The binder covers a surface of a bacterial DUF4259 domain-containing protein where helices and loops meet, and where aromatic and aliphatic side chains lie between acidic ones. It is a nanobody (VHH) that reaches this surface mainly through CDR2 and CDR3.

Target sequence: MGAWGGAAWDNDDAADWFGDLFAATKLAQRVEKALKTKDVEEYAGKIRAAAYMLVALGRVYIWPVEDLDRHLRLAIEKLDAISRLEDYEGDENIAAEIAELRSRLKTLGAEPGAADDDAP

Starting nanobody: QGQLVESGGGLVQPGGSLRLSCADAGDNFSKDLVAWYRQAPGKERELVARILPNGDIYYADFVKGRFTISRDNAKSTLYLQMNSLKPEDTAMYYCARLRIRGFFAVEEYWGQGTRVTVSA

Co-folded model of the target and the binder:
Amino acid sequence: MGAWGGAAWDNDDAADWFGDLFAATKLAQRVEKALKTKDVEEYAGKIRAAAYMLVALGRVYIWPVEDLDRHLRLAIEKLDAISRLEDYEGDENIAAEIAELRSRLKTLGAEPGAADDDAP
Amino acid sequence: QGQLVESGGGLVQPGGSLRLSCADAGDNFSKDLVAWYRQAPGKERELVARILPNGDIYYADFVKGRFTISRDNAKSTLYLQMNSLKPEDTAMYYCARLRIRGFFAVEEYWGQGTRVTVSA
Repeated sequence: MGAWGGAAWDNDDAADWFGDLFAATKLAQRVEKALKTKDVEEYAGKIRAAAYMLVALGRVYIWPVEDLDRHLRLAIEKLDAISRLEDYEGDENIAAEIAELRSRLKTLGAEPGAADDDAP
Repeated sequence: QGQLVESGGGLVQPGGSLRLSCADAGDNFSKDLVAWYRQAPGKERELVARILPNGDIYYADFVKGRFTISRDNAKSTLYLQMNSLKPEDTAMYYCARLRIRGFFAVEEYWGQGTRVTVSA
């Protein structure tokens, strides 16, 4: 029961399903490519949409752990740049997206003491 | 399985050094994500450093080259070498281990913490 609380991702079947999804679609790579788009002003919509994948799915239980820190940092950098564009000045929705991503960088989620109980 | 026990904290002057250790009695230490977090009084717990299953290392921005995370898989022990300590590094330091299945975290283990005090 420990670290596998009530969230949709807190079970082995979900983990397997997300793993298959990311492998089949190359989702992490596709998101990274879109985030690396250089012309932030011209492509703000695409970049923000890609960053939202991390807002929605950027958790250690869903996103490939080997990409997560790098992708969170890149998404924050790009959303910060977008938030400074005149069309986005004062936009509370982007501010909330950035705050969520920064929170993900600071935390693991905390479920103390759950046993590794892999019964035969 | 996987009890984590931190040690090595203490009182040190600014500019000093400490080496934190975290012993893990569990299996599969070498394949897991391991990390140090810290929590200063009145602040949220925050990442200090992580080692990914593939060996890649990520440091929080505030580390700025002052700390080095490492692990000894033969001894199932995680280390944090802390140099050039500043008063703002004063915090309770926690080690964490995320059990990895495929590319994803499925379970978290936390230690009880070790206190670091940097006093002018």

Residues are numbered sequentially along each chain, not by an antibody scheme. All structures and outcomes are computed predictions of binding rather than measurements. Each round makes one or more swaps in the reference, the best nanobody so far, and is judged against it.

## Round 1: L98->F + V106->G

In CDR3, L98 rests on target V60, while V106 touches target W4 and A15 and makes a backbone hydrogen bond to W4. With L98->F + V106->G, the modelled interface deteriorates. The variant has no reliable pose. Crowding by phenylalanine or a loop loosened by glycine could each be responsible.

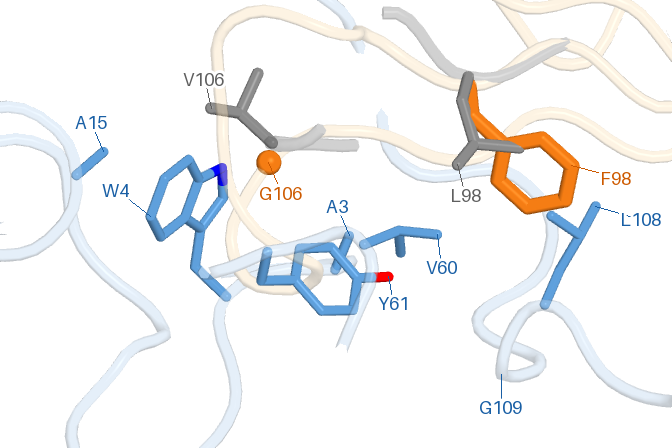
L98->F + V106->G laid onto the reference pose, with old side chains gray, new ones orange and target residues, including W4, A15 and V60, blue. Only one of the repeated predictions is pictured each time, with dashes for its possible hydrogen bonds; a bond that most other predictions lack is treated as absent in the text.

## Round 2: I100->F

I100->F puts an aromatic ring where a CDR3 isoleucine lies against target V65. The modelled interface deteriorates, and the binder cannot be placed with confidence. Both residues are hydrophobic, so size or shape is the likelier difficulty.

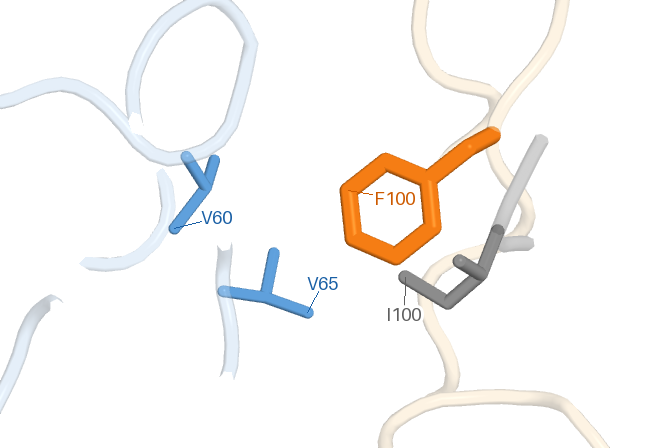
I100->F laid onto the reference pose, beside target V60 and V65.

## Round 3: R50->E + Y58->P

R50->E + Y58->P alters two CDR2 residues that meet target D69. R50 forms a salt bridge with it and also touches target L108, while Y58 leans against the aspartate. The pair makes the modelled interface deteriorate, leaving no dependable pose. Glutamate may repel D69 and proline may distort the strand, but their effects cannot be separated.

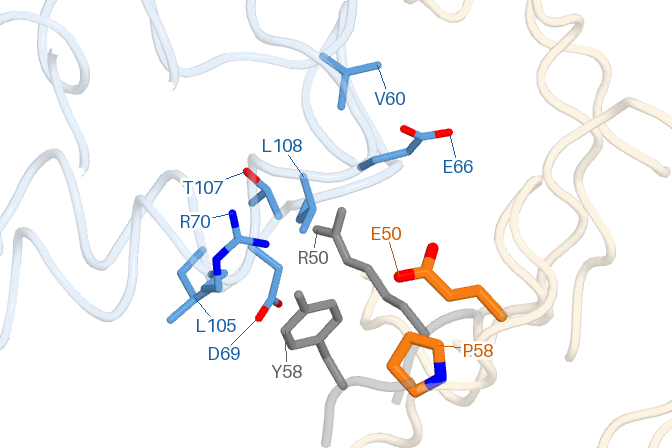
R50->E + Y58->P near target D69, R70 and L108.

## Round 4: E108->Y

E108, in CDR3, lies against target Y61 and hydrogen bonds to it. After E108->Y, the modelled interface deteriorates. The tyrosine's contacts are uncertain, but its rigid ring may be unable to reproduce the glutamate's bonding geometry.

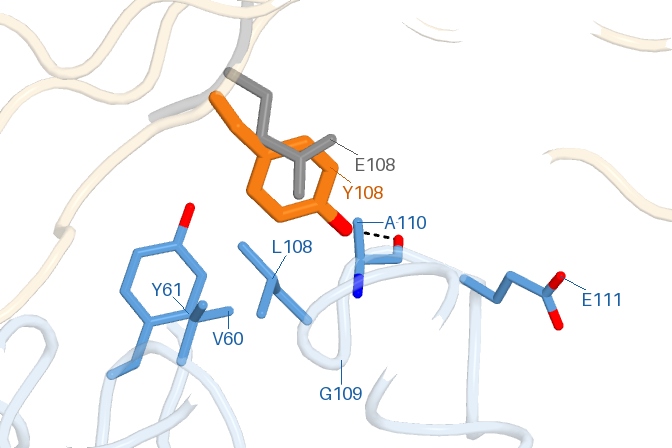
E108->Y with target Y61, G109 and E111.

## Round 5: V106->K

V106->K changes only the CDR3 valine that sits on target W4 and A15. Here the modelled interface deteriorates, and no convincing pose emerges. A long, charged lysine is probably a poor substitute for a compact hydrophobic group on this nonpolar patch.

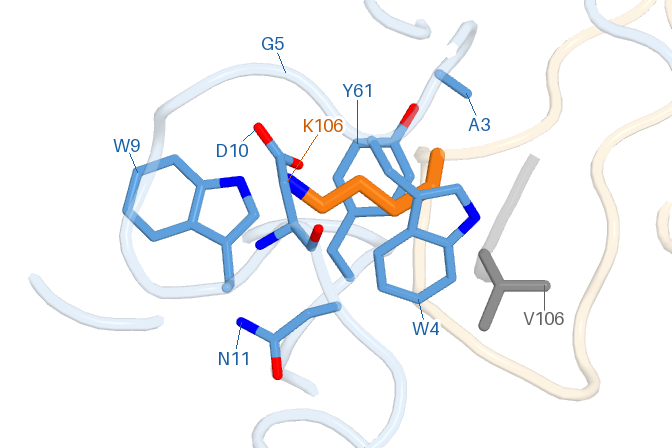
V106->K laid onto the reference pose, near target W4, W9 and D10.

## Round 6: A105->V

A105 of CDR3 fits against target V60 and Y61, its backbone hydrogen bonded to that of V60. A105->V causes the modelled interface to deteriorate. No new contacts can be trusted, though a branched side chain may be too wide where the two backbones approach so closely.

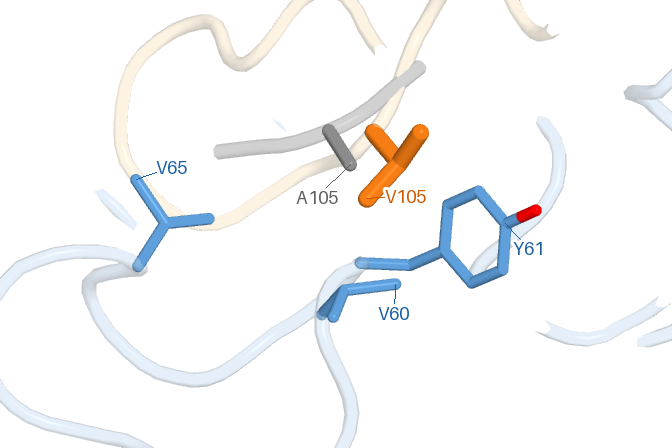
A105->V laid onto the reference pose, with target V60, Y61 and V65.

## Round 7: L98->M + E108->R

The reference is still the starting nanobody, whose L98 touches target V60 and whose E108 bonds to target Y61. With L98->M + E108->R, the modelled interface improves greatly, and this variant becomes the reference.

M98 keeps the contact with target V60, while R108 hydrogen bonds to the backbone of target G109 and lies against target P112. The pose shifts and draws in more framework: binder Y37 bonds to the backbone of target L108 and touches G109 beside it, and binder E44 meets target T107. Binder F103 loses its packing against target P64, as does binder A105 against target V60. Arginine may suit this acidic target better than glutamate, and flexible methionine may accommodate the shift, but this round cannot divide the credit.

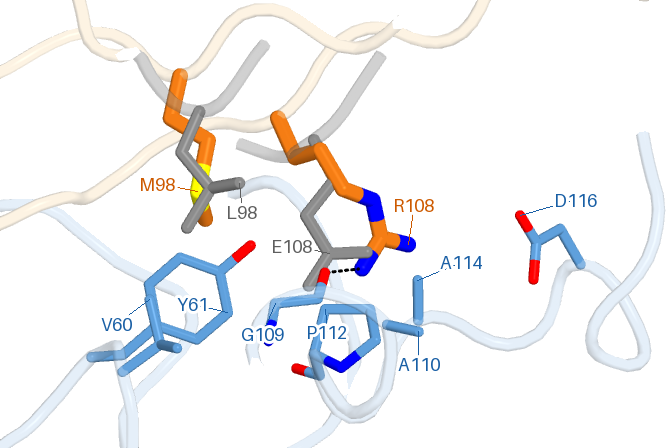
L98->M + E108->R with target V60, Y61, G109 and P112.

## Round 8: M98->L + F103->S

M98->L + F103->S returns leucine to the position facing target V60 and shortens a CDR3 residue whose backbone bonds to that of target V65. The modelled interface is essentially unchanged, so the reference stays. Both contacts survive, binder A105 regains target V60, and binder R108 settles against target G109. The swaps could each be neutral, or they could cancel.

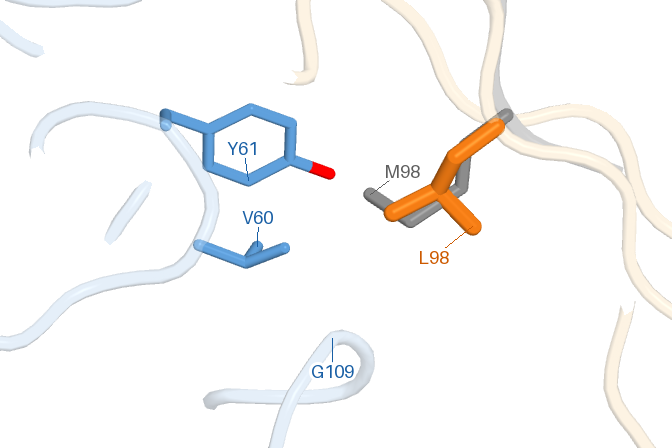
M98->L beside target V60, Y61 and G109.

## Round 9: R50->I + V106->W

Binder R50 pairs with target D69 and touches target L108, while binder V106 holds to target W4. Under R50->I + V106->W, the modelled interface deteriorates sharply and the pose becomes uncertain. Isoleucine cannot form the salt bridge, and tryptophan may be too bulky for the valine's place. Either could explain the decline.

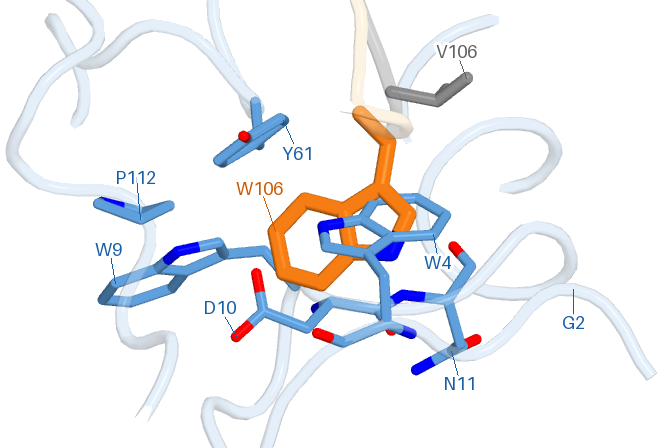
V106->W laid onto the reference pose, near target W4, W9 and Y61.

## Round 10: F104->N

F104->N replaces the CDR3 ring that nestles among target F18, G19, F22, I62, W63 and P64. The modelled interface deteriorates severely, with no reliable placement of the binder. A small, polar asparagine presumably leaves this largely hydrophobic pocket unfilled.

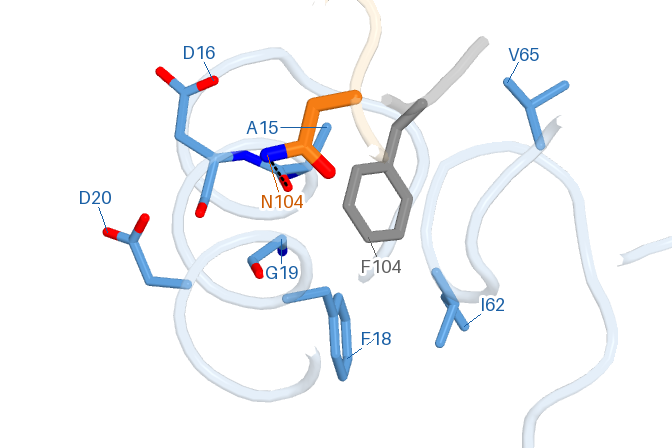
F104->N with target F18, G19 and I62.

## Round 11: P53->R + N54->H

In CDR2, P53 touches target V65, and N54 lies against target E66 and makes a backbone hydrogen bond to it. A large deterioration of the modelled interface follows P53->R + N54->H. The new contacts are unresolved. Although a positive charge might seem to suit E66, proline and asparagine often shape tight turns, and larger residues may disturb this one.

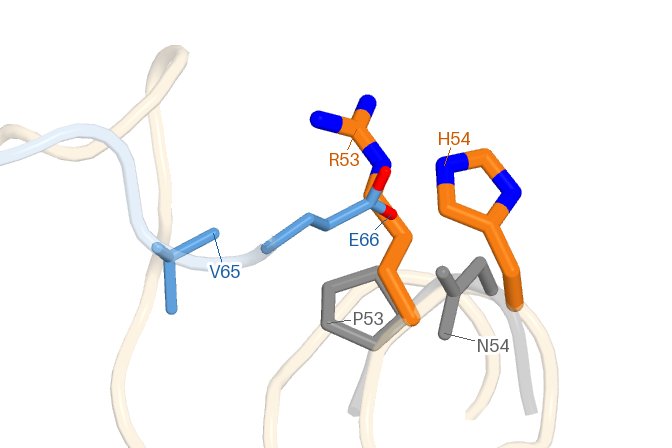
P53->R + N54->H laid onto the reference pose, beside target V65 and E66.

## Round 12: M98->T

M98->T shortens the CDR3 side chain that reaches target V60. The modelled interface deteriorates markedly, and no trustworthy pose remains. Threonine is polar and branches near the backbone, so it probably cannot supply the nonpolar reach of methionine or leucine.

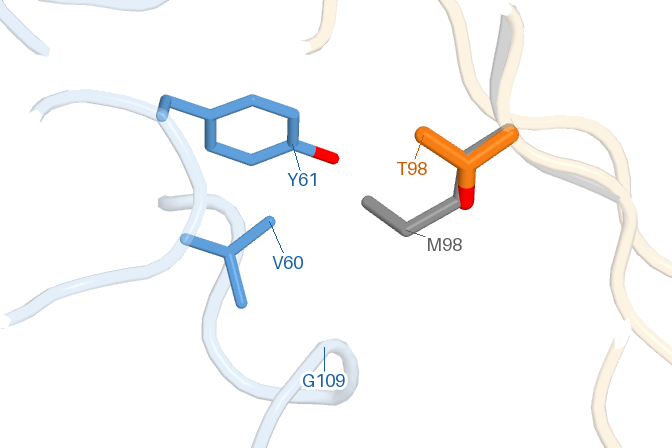
M98->T laid onto the reference pose, with target V60, Y61 and G109.

## Round 13: A105->W

In the current reference, binder A105 touches target V65. With A105->W, the modelled interface deteriorates steeply. The tryptophan cannot be located with confidence, but together with the valine of round 6 it suggests that this position has little room beyond a methyl group.

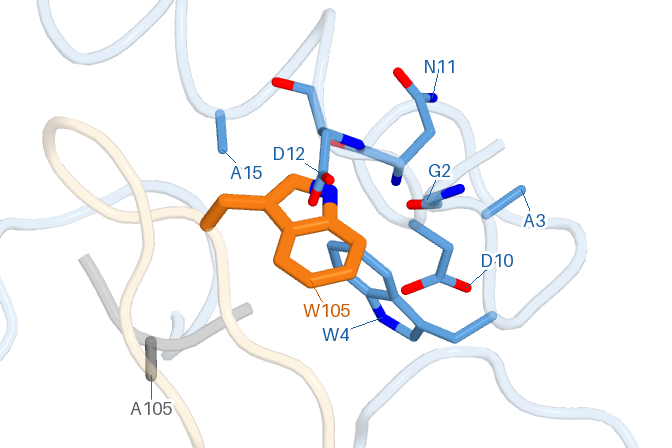
A105->W laid onto the reference pose, near target W4, D12 and A15.

## Round 14: F103->S

F103->S is now made alone, at the CDR3 position that bonds backbone to backbone with target V65. The modelled interface improves substantially, and S103 joins M98 and R108 in the reference.

Serine keeps the backbone bond, and binder R108 gains packing against target G109. These small changes hardly explain so large a gain, although shedding a hydrophobic ring with no packing partner may help. The variant of round 8 differs from this one only in having leucine at 98, so the predictions prefer methionine there, at least alongside S103.

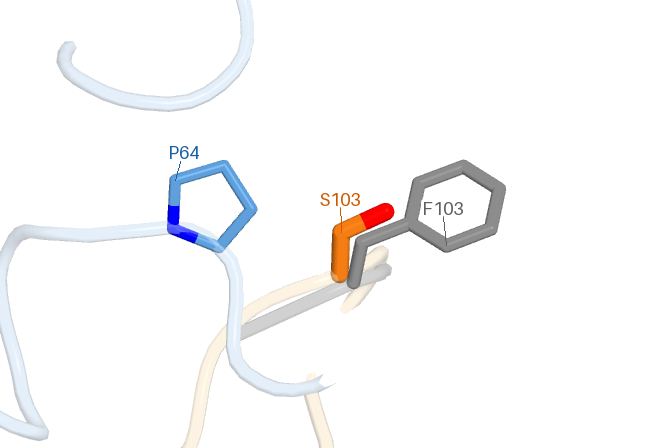
F103->S beside target P64.

## Round 15: Y58->K + A105->K

Y58->K + A105->K places lysines where the binder's tyrosine meets target D69 and its alanine now meets target Y61. The modelled interface deteriorates heavily, without a credible pose. Crowding at 105 would agree with the earlier swaps there, but loss of the ring at 58 may also matter.

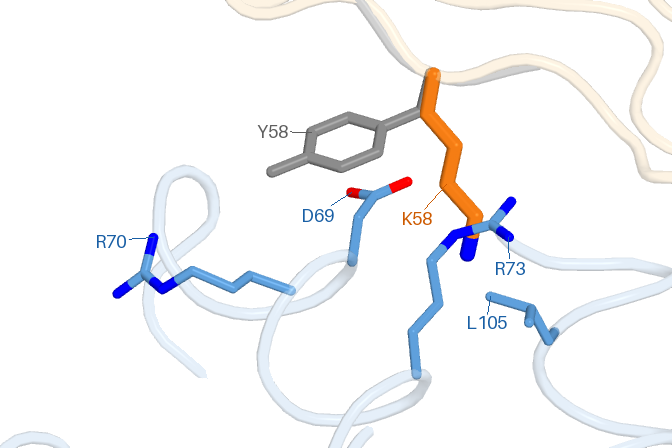
Y58->K laid onto the reference pose, near target D69, R70 and R73.

## Round 16: Y58->L + R108->E

Binder Y58 rests on target D69, and binder R108 lies along target G109, bonding to its backbone. Y58->L + R108->E makes the modelled interface deteriorate greatly and leaves the pose in doubt. Glutamate cannot donate arginine's hydrogen bond and may be repelled by target E111, though the leucine could share the blame.

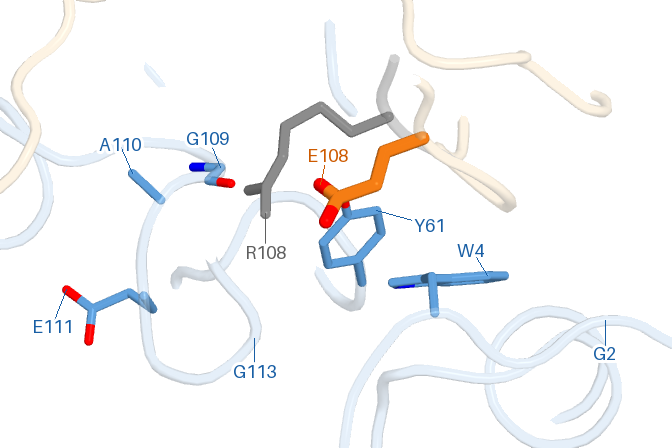
R108->E with target Y61, G109 and E111.

## Round 17: R50->S + F104->W

R50->S + F104->W changes both the arginine paired with target D69 and the ring seated among target F18, F22 and W63. The modelled interface deteriorates sharply. No firm contacts can be assigned, but serine gives up the salt bridge and tryptophan may overfill the pocket. Their separate costs are unknown.

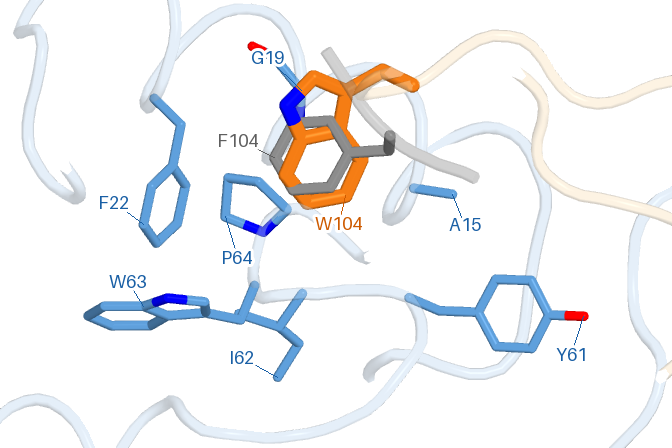
F104->W among target G19, F22, I62 and W63.

## Round 18: R101->K

R101 of CDR3 lies against target D12 and D16 and forms salt bridges with both. After R101->K, the modelled interface deteriorates by a wide margin, and the reference is kept. Lysine retains only the bridge to D16, while binder R108 gains a hydrogen bond to the backbone of target E111. Charge alone seems insufficient, probably because arginine's broad guanidinium group can span both carboxylates more readily than lysine's amine.

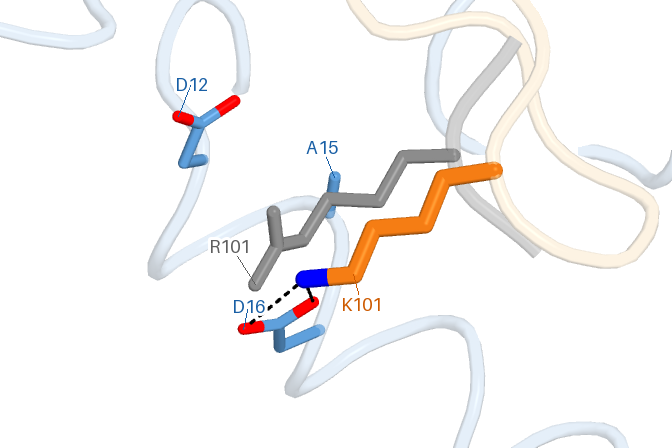
R101->K with target D12, A15 and D16.

## What the target asks of a binder

The best design is that of round 14, carrying L98->M + F103->S + E108->R. Its modelled interface is far better than that of the start and is predicted with moderate confidence.

Final nanobody: QGQLVESGGGLVQPGGSLRLSCADAGDNFSKDLVAWYRQAPGKERELVARILPNGDIYYADFVKGRFTISRDNAKSTLYLQMNSLKPEDTAMYYCARMRIRGSFAVERYWGQGTRVTVSA

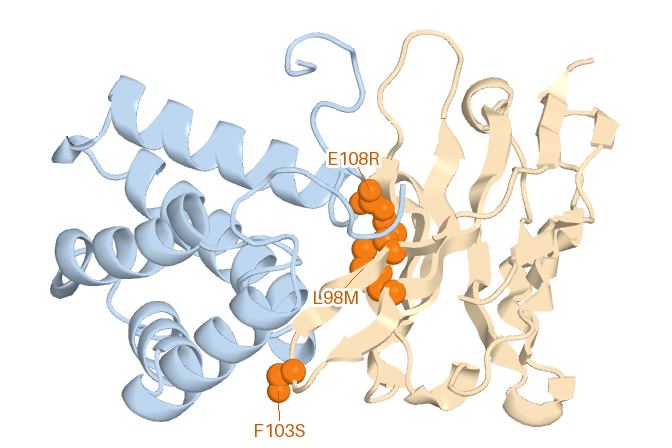
The whole final complex, with the target pale blue, the binder pale orange and the side chains that differ from the start as orange spheres.

The predictions favor a CDR3 with a closely fitted hydrophobic centre. Binder F104 fills the pocket around target F18, F22 and W63, binder I100 covers target V65, and a long, flexible M98 reaches target V60 and G109. Small residues are preferred on either side of F104: serine at 103, which bonds through its backbone, and alanine at 105.

Around this centre they favor arginines, with binder R101 spanning target D12 and D16, binder R50 pairing with target D69, and binder R108 bonding to the backbone of target G109. The case for R50 and R108, as for keeping P53, N54 and Y58 in CDR2, rests on paired swaps and is less direct. Framework residues such as Y37, L47 and D61 extend the contact surface but are untested.

The swaps to avoid, by these predictions, are added bulk at binder positions 100 and 105, short polar residues at 98 and 104, and lysine in place of R101 or, in the starting pose, V106. What the modelled target favors is nonpolar side chains of closely matched size, bordered by arginines that reach its acidic groups and exposed backbone.